# Editing a nanobody against a peroxiredoxin

The target is a thioredoxin-dependent peroxiredoxin from Actinomycetota.

Target sequence, possibly a single domain: MPAEVGDRAPDFTLPADSWEREVSLEEVLREGPVVLFFYPGDWSSVCTDQLDEVQDNLQEFSRRGARVLAISVDSPWSHRAWAEARGITFPLLSDFLRGVARDYGVLNERGFAERAYFVIDRDGRIRARRVERTPRDRPPLERVLGDLDGLL

Starting nanobody, numbered sequentially rather than by an antibody scheme: QLQLVETGGGLVKPGGSLRLSCVVSGFTLSNYYMAWVRQAPGKELEWVSTIAAKVGRTYYEDSVRGRFTISTDNAKNTLYLQMSSLKPEDTAVYYCARAPLFWWRGPKDMDPWGQGTQVTVSS

Modelled complex:
Amino acid sequence: MPAEVGDRAPDFTLPADSWEREVSLEEVLREGPVVLFFYPGDWSSVCTDQLDEVQDNLQEFSRRGARVLAISVDSPWSHRAWAEARGITFPLLSDFLRGVARDYGVLNERGFAERAYFVIDRDGRIRARRVERTPRDRPPLERVLGDLDGLL
Amino acid sequence: QLQLVETGGGLVKPGGSLRLSCVVSGFTLSNYYMAWVRQAPGKELEWVSTIAAKVGRTYYEDSVRGRFTISTDNAKNTLYLQMSSLKPEDTAVYYCARAPLFWWRGPKDMDPWGQGTQVTVSS
């Protein structure tokens, strides 16, 4: 299975809040390490709670030199509307064709991404990989930040 | 034509207060994220604060949290930054700017910008 700890993270370029506005993993990694979240879908209560928590603590990631990206299979239209509704300022990326979730080994049989996160260092290597056991389980922020601290 | 005009800067003693204003024309500011960004002499642009007015959310850089308040008057299409407990390290040119929804590269992602207003905090 690709996308294990120690592997090079699969590259991608995905639309964000419109089909024309794309974000590339390689480009973001030039700014620093990346914490990459996968989540099942926009608008669900669990996903809302998770992304609100990440937004409320976004300075903890930037203080560590990291950038946050989040991926679901929703369209850029959904991402735009949801980010506006929640006040989200980190990119929500549209894996509408499910190729990136598949490359990371987190696409389930129902066609959405499992709840997971990856910590990717500046060289593009996966340093942490966590997939939650159920869609209802959210990664504790302390664990995510602890894995990010492991890059230091 | 899009225009952002900052006013309200000046010289103030440490511990003092100022209110910056940014009058916006050419777009309805409440439909966008709006930001204050500052640049101290010889330093890079530093994000200060963002407001997502439609949802009533505000965000602050750590060093200004609790001292600065971002707000809007939508009827006047005007953005504000109320600054209190000012410190010498707050000395900078302050710009208002329109932010995209996602601005992961920081101030570079913002467009358009005002011309800026100088704030000097000095004894």
């Amino acid at each position: 299975m690709p996308a294990e700890v120690g592997d090079r993270a699969p590259d991608f370029t995905l639309p964000a809040d419109s089909w024309e506005r794309e974000v590339s993993l390689e480009e973001v990694l030039r700014e620093g390490p990346v914490v990459l979240f996968f989540y099942p879908g926009d608008w669900s209560s669990v996903c809302t709670d998770q992304l609100d928590e990440v937004q409320d603590n976004l300075q903890e990631f930037s203080r560590r030199g990291a950038r946050v990206l989040a991926i679901s299979v929703d369209s850029p239209w959904s991402h735009r509307a949801w980010a506006e509704a929640r006040g989200i300022t980190f990119p929500l990326l549209s894996d509408f064709l499910r190729g990136v979730a598949r490359d990371y080994g987190v696409l389930n049989e129902r066609g959405f991404a499992e709840r997971a996160y990856f910590v990717i260092d500046r060289d593009g290597r996966i340093r942490a990989r966590r997939v939650e056991r159920t869609p209802r389980d959210r990664p504790p922020l302390e664990r995510v930040l602890g894995d990010l601290d492991g890059l230091l | 034509q899009l225009q952002l005009v900052e006013t309200g800067g000046g010289l103030v003693k440490p511990g003092g207060s100022l209110r910056l204003s940014c009058v916006v024309s050419g777009f309805t500011l409440s439909n966008y994220y709006m930001a204050w960004v500052r640049q101290a002499p010889g330093k890079e642009l530093e994000w200060v604060s963002t407001i997502a007015a439609k949802v009533g959310r505000t965000y602050y850089e750590d060093s200004v949290r609790g001292r600065f308040t971002i707000s809007t008057d939508n009827a006047k299409n005007t953005l504000y930054l109320q600054m209190s407990s000012l410190k010498p390290e707050d000395t900078a040119v302050y710009y208002c700017a329109r932010a995209p929804l996602f601005w992961w590269r920081g101030p570079k992602d913002m467009d358009p910008w005002g011309q800026g207003t100088q704030v000097t905090v000095s004894s």

Every structure and effect on binding here is a computed estimate, not a measurement.

## 1. Mutant F102Y

Binder F102, in CDR3, nestles among target A16, D17, A83 and the T89–L92 loop. What does adding a hydroxyl do?

Prediction: The mutant ranks far worse than the start, which remains the working design. Y102 hydrogen-bonds to the target's L92 backbone but loses A83 and T89. The new bond may not repay the cost of fitting a polar group here.

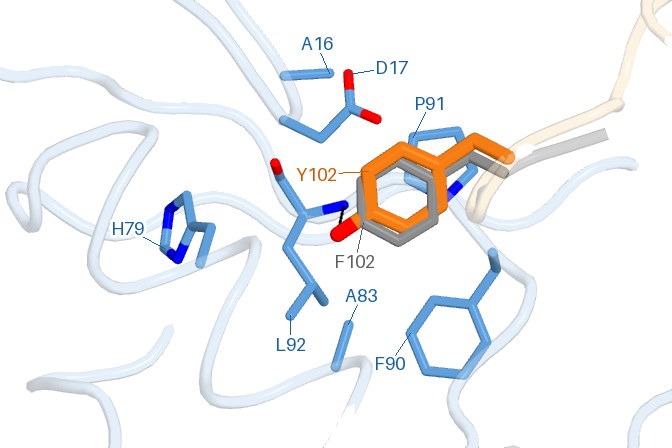
F102Y near target A83, P91 and L92, with the old side chain gray, the new one orange and target residues blue. Each close-up shows one of several predicted models, with close polar atoms joined by dashes; the text goes by what most predictions agree on, which may be fewer bonds.

## 2. Mutant W104L

In CDR3, binder W104 lies against target V23, E27, V28 and P91, and its backbone hydrogen-bonds to R67. How does leucine compare?

Prediction: The modelled interaction gets weaker. L104 keeps those contacts except E27, and binder F102 gains a backbone hydrogen bond to target R21. Leucine probably covers this largely nonpolar patch less fully than a ring.

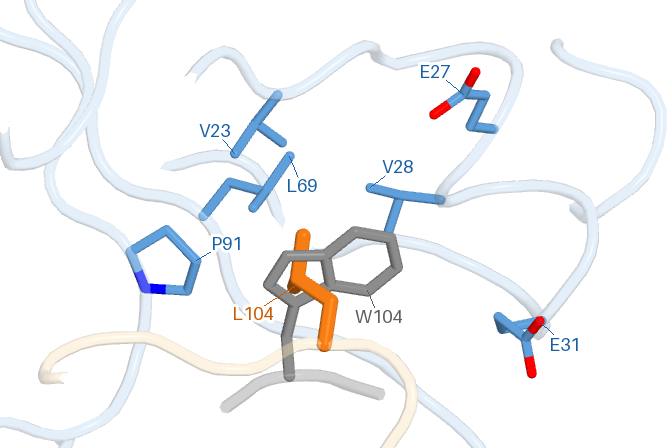
W104L beside target V23, E27, V28 and P91.

## 3. Mutant Y33F

Binder Y33, in CDR1, hydrogen-bonds to the target backbone at A83 and I88 and touches G87 and T89. What happens without its hydroxyl?

Prediction: The edit is expected to reduce affinity sharply. F33 retains only the contact with target T89. The lost hydrogen bonds are the likely cause, despite a new one from binder F102's backbone to target R21.

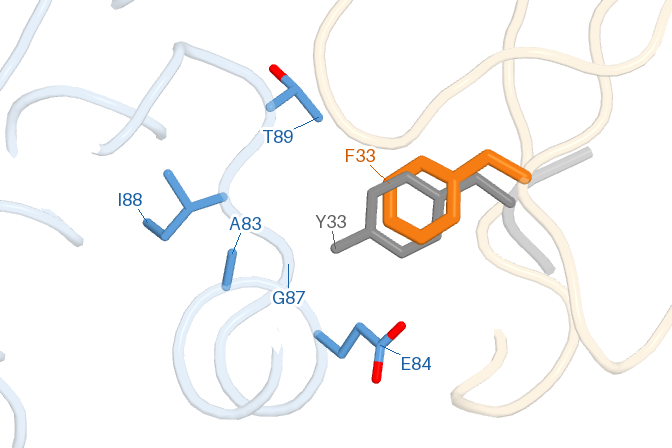
Y33F with target A83, G87, I88 and T89.

## 4. Mutant Y59G

Binder Y59, in CDR2, rests on target Q55 and hydrogen-bonds to the G87 backbone. What follows from removing its side chain?

Prediction: This ranks better, and Y59G enters the working design. G59 has no lasting target contact, but binder R57 now packs against target D52 and Q55, and binder Y33 against target I88. Removing the ring may let these neighbors settle closer.

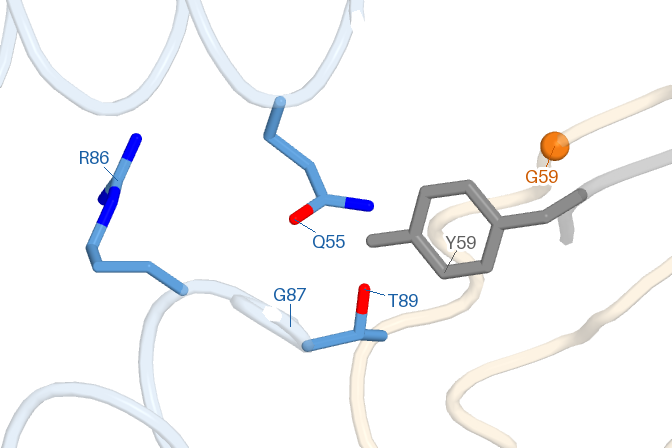
Y59G near target Q55, R86 and G87.

## 5. Mutant Y33G

Binder Y33 still bonds to the backbone of target A83 and I88, and now lies along G87–T89. How does glycine fare here?

Prediction: The edit is computed to be strongly unfavorable, so Y33 stays. G33 holds no steady contact, and binder D62 leaves target Q59. As with phenylalanine, the missing hydrogen bonds probably matter, and here the ring's packing goes too.

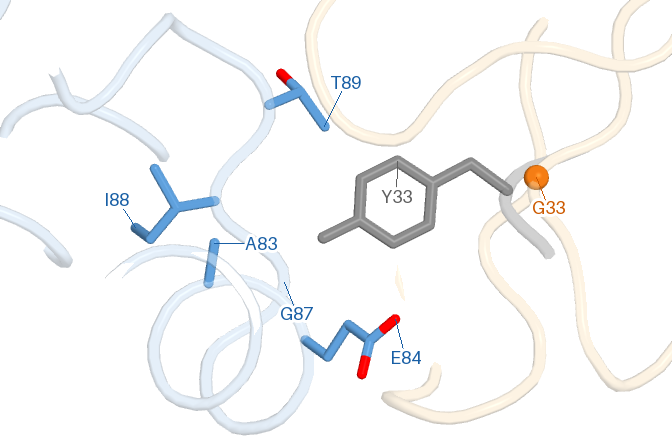
Y33G beside target A83 and G87–T89.

## 6. Mutant Y33F, L101Q

Binder L101, in CDR3, touches target D17, R80, A83 and E84. What if it becomes glutamine while binder Y33 gives up the hydroxyl that bonds to target A83 and I88?

Prediction: The pair ranks worse and is dropped. F33 touches target G87 and T89, while Q101 touches A83 and hydrogen-bonds to the I88 backbone. That bond might partly replace tyrosine's, but the edits' effects cannot be separated.

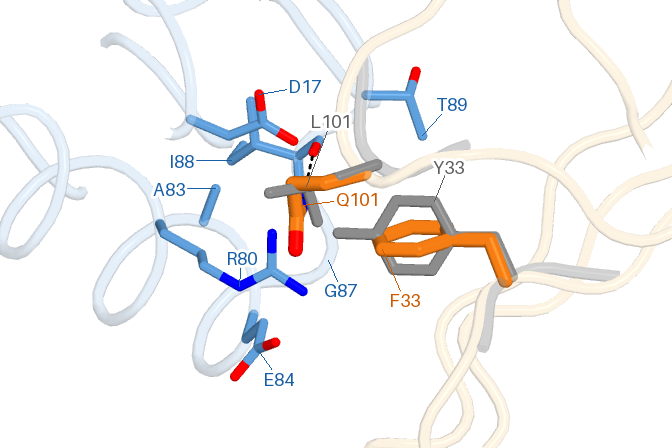
Y33F and L101Q with target D17, A83, I88 and T89.

## 7. Mutant L101R, W104Y

Binder L101 sits by acidic target D17 and E84, while binder W104 covers target V23, E27, V28, R67 and P91. What do arginine and tyrosine do in their places?

Prediction: Together they are expected to enhance affinity, and both join the working design. R101 forms a salt bridge with target D17 and hydrogen-bonds to the I88 and F90 backbone. Y104 keeps target V23, V28 and R67, while binder F102 trades packing on target A83 and L92 for R21 and V23. Arginine's polar network plausibly helps, though neither edit is tested alone.

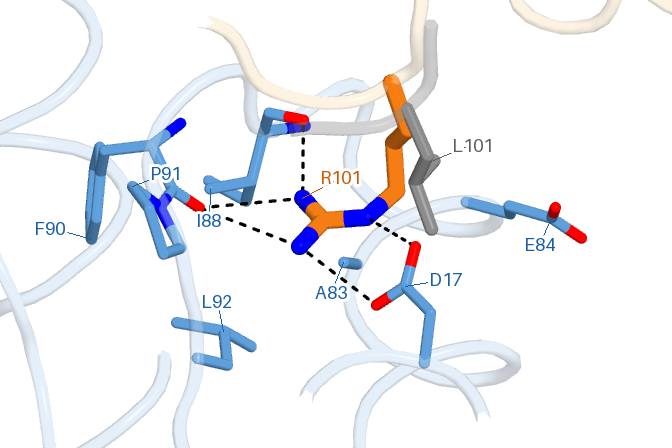
L101R among target D17, A83, I88 and F90.

## 8. Mutant R101K

Binder R101 now links target D17 with the I88 and F90 backbone. How does lysine, also positive, compare?

Prediction: The modelled interaction becomes much weaker. K101 touches only target E84, losing the salt bridge and backbone bonds. Charge alone seems insufficient: arginine's flat guanidinium group can donate hydrogen bonds across a wider span than lysine's amine.

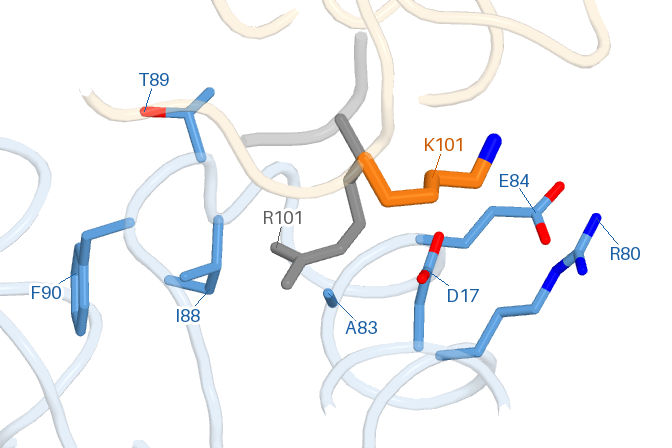
R101K with target D17, E84, I88 and F90.

## 9. Mutant R57N

In CDR2, binder R57 forms salt bridges with target D52 and D56 and bonds to the D52 and R86 backbone, although R86's positive charge is close. What does neutral asparagine do?

Prediction: It ranks far worse. The mutant cannot be placed reliably on the target, so its contacts are unknown. Asparagine presumably lacks the reach and charge to engage the aspartates.

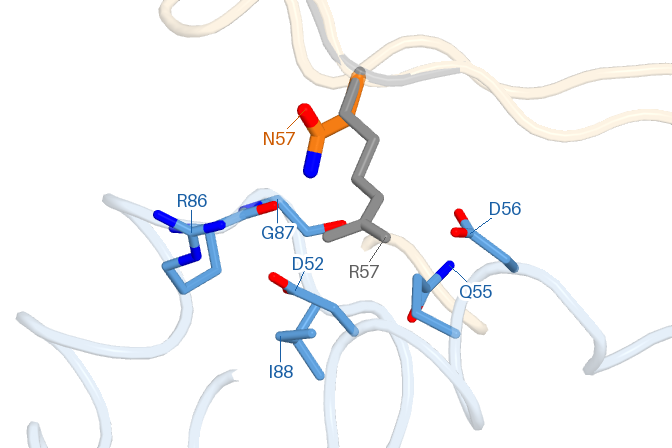
R57N overlaid on the earlier design's pose, near target D52, D56 and R86.

## 10. Mutant W103I, R105Y

In the binder's CDR3, W103 grazes target T89 and R105 rests on target E31. What comes of replacing both?

Prediction: The combination is computed to be highly unfavorable. I103 contacts target L58 and T89, bonding backbone to backbone with T89, while Y105 only brushes target R21. Binder W47 and D62 lose target Q59, and binder R57 loses its bond to the target's D52 backbone. These losses may outweigh the gains, but neither edit can be singled out.

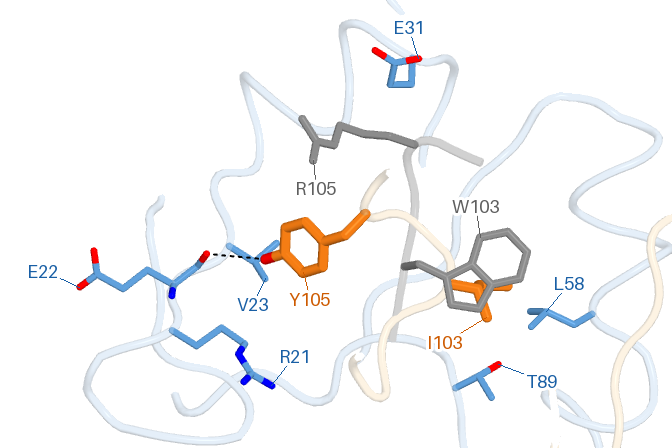
W103I and R105Y with target R21, E31, L58 and T89.

## 11. Mutant T50H

Binder T50, in CDR2, has no consistent contact with the target. What does histidine change?

Prediction: The modelled interaction gets stronger, and T50H is carried forward. H50 reaches target T89, although binder F102 loses target D17. The larger side chain probably fills unused space beside the target loop.

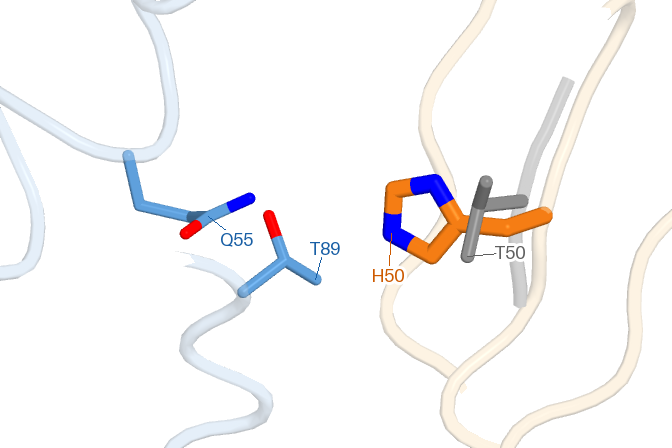
T50H near target Q55 and T89.

## 12. Mutant F102D

Binder F102 now contacts target A16, R21, V23, F90 and P91. How does a negative charge fare here?

Prediction: A large reduction in affinity is expected. D102 forms a salt bridge with target R21 but packs only against P91 and approaches the negative D17. Lost nonpolar contact and repulsion likely outweigh the bridge.

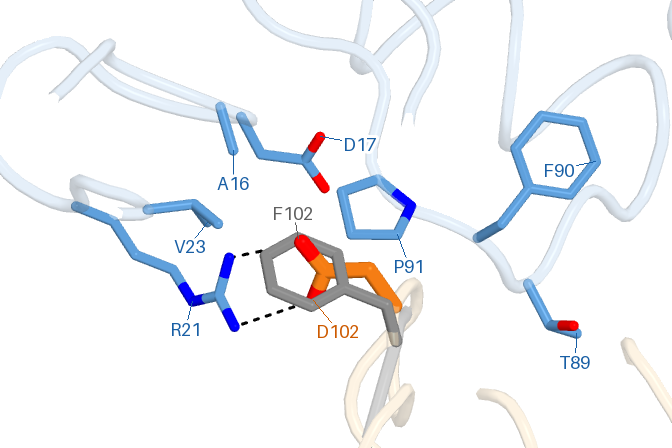
F102D beside target D17, R21 and P91.

## 13. Mutant Y104Q

Binder Y104 leans on target V23 and V28, its backbone bonded to R67. What does glutamine do instead?

Prediction: The mutant ranks far below the working design. Q104 leaves those valines for target R67, V68 and F90, bonding to the V68 backbone. Binder Y33 loses its bond to target A83, and binder H50 loses target T89. The ring may help seat the wider interface.

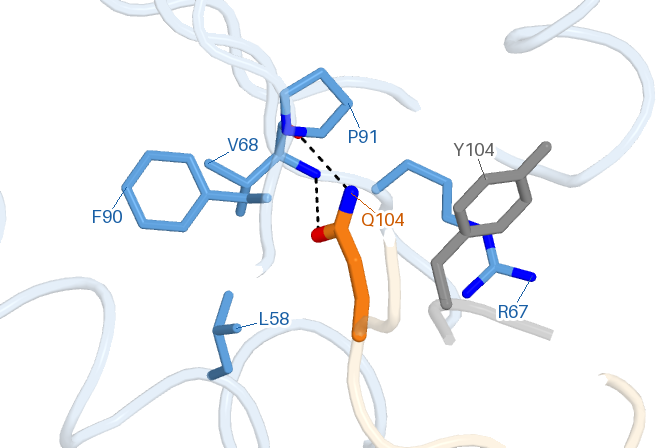
Y104Q near target R67, V68 and F90, with the old binder overlaid on the new pose.

## 14. Mutant R101H

Binder R101 pairs with target D17, touches A83 and E84, and bonds to the I88 and F90 backbone. What happens with histidine?

Prediction: The edit is computed to be unfavorable. H101 touches target R80 and hydrogen-bonds to E84, but the salt bridge and backbone bonds disappear. Shorter and mostly neutral, histidine apparently cannot reproduce arginine's network.

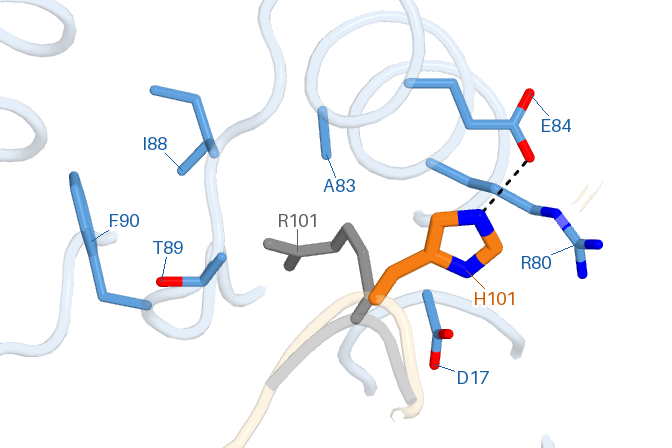
R101H with target D17, R80, E84 and I88.

## 15. Mutant F102I

Binder F102 spans target A16, R21, V23, F90 and P91. How does isoleucine, also hydrophobic, compare?

Prediction: The modelled interaction weakens greatly. I102 reaches only target P91. Taken with tyrosine and aspartate, this suggests that the site prefers a broad, wholly nonpolar ring.

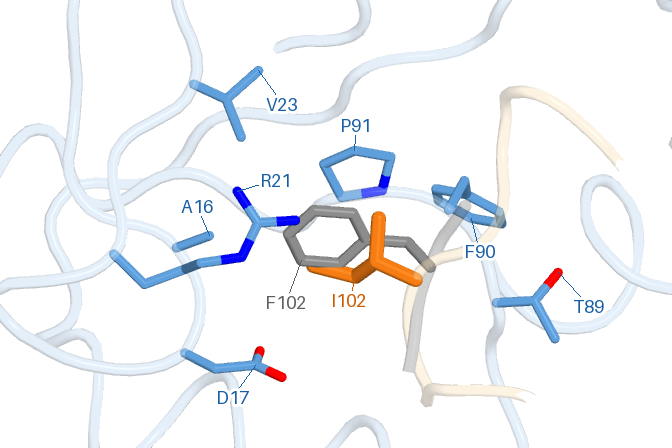
F102I among target A16, V23, F90 and P91.

## What the target wants from a binder

The best design carries T50H, Y59G, L101R and W104Y. It ranks far better than the start, and its interface is predicted with confidence.

Final sequence: QLQLVETGGGLVKPGGSLRLSCVVSGFTLSNYYMAWVRQAPGKELEWVSHIAAKVGRTGYEDSVRGRFTISTDNAKNTLYLQMSSLKPEDTAVYYCARAPRFWYRGPKDMDPWGQGTQVTVSS

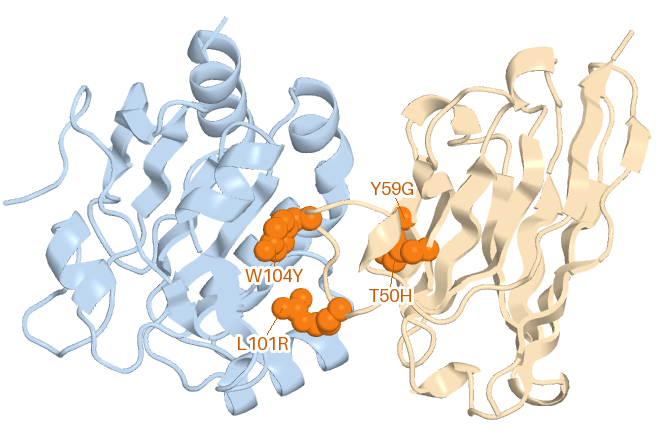
The final complex, with the target pale blue, the binder pale orange and side chains that differ from the start as orange spheres.

The predictions favor a binder that grips the target's G87–P91 loop and pairs with nearby acids. Binder position 33 favors tyrosine, which bonds to the target backbone at A83 and I88. Arginine suits binder position 57, facing target D52 and D56, and position 101, linking target D17 to the loop backbone.

Aromatic rings are favored for the nonpolar surfaces: phenylalanine at binder 102, and tyrosine or tryptophan at 104, over target V23 and V28. In CDR2, glycine at 59 appears to give neighbors room, and histidine at 50 adds contact with target T89.

The predictions disfavor removing binder Y33's hydroxyl, shortening either arginine, making 102 polar or nonaromatic, removing the ring at 104, and combining W103I with R105Y. A new hydrogen bond or salt bridge is often not enough when established contacts are lost.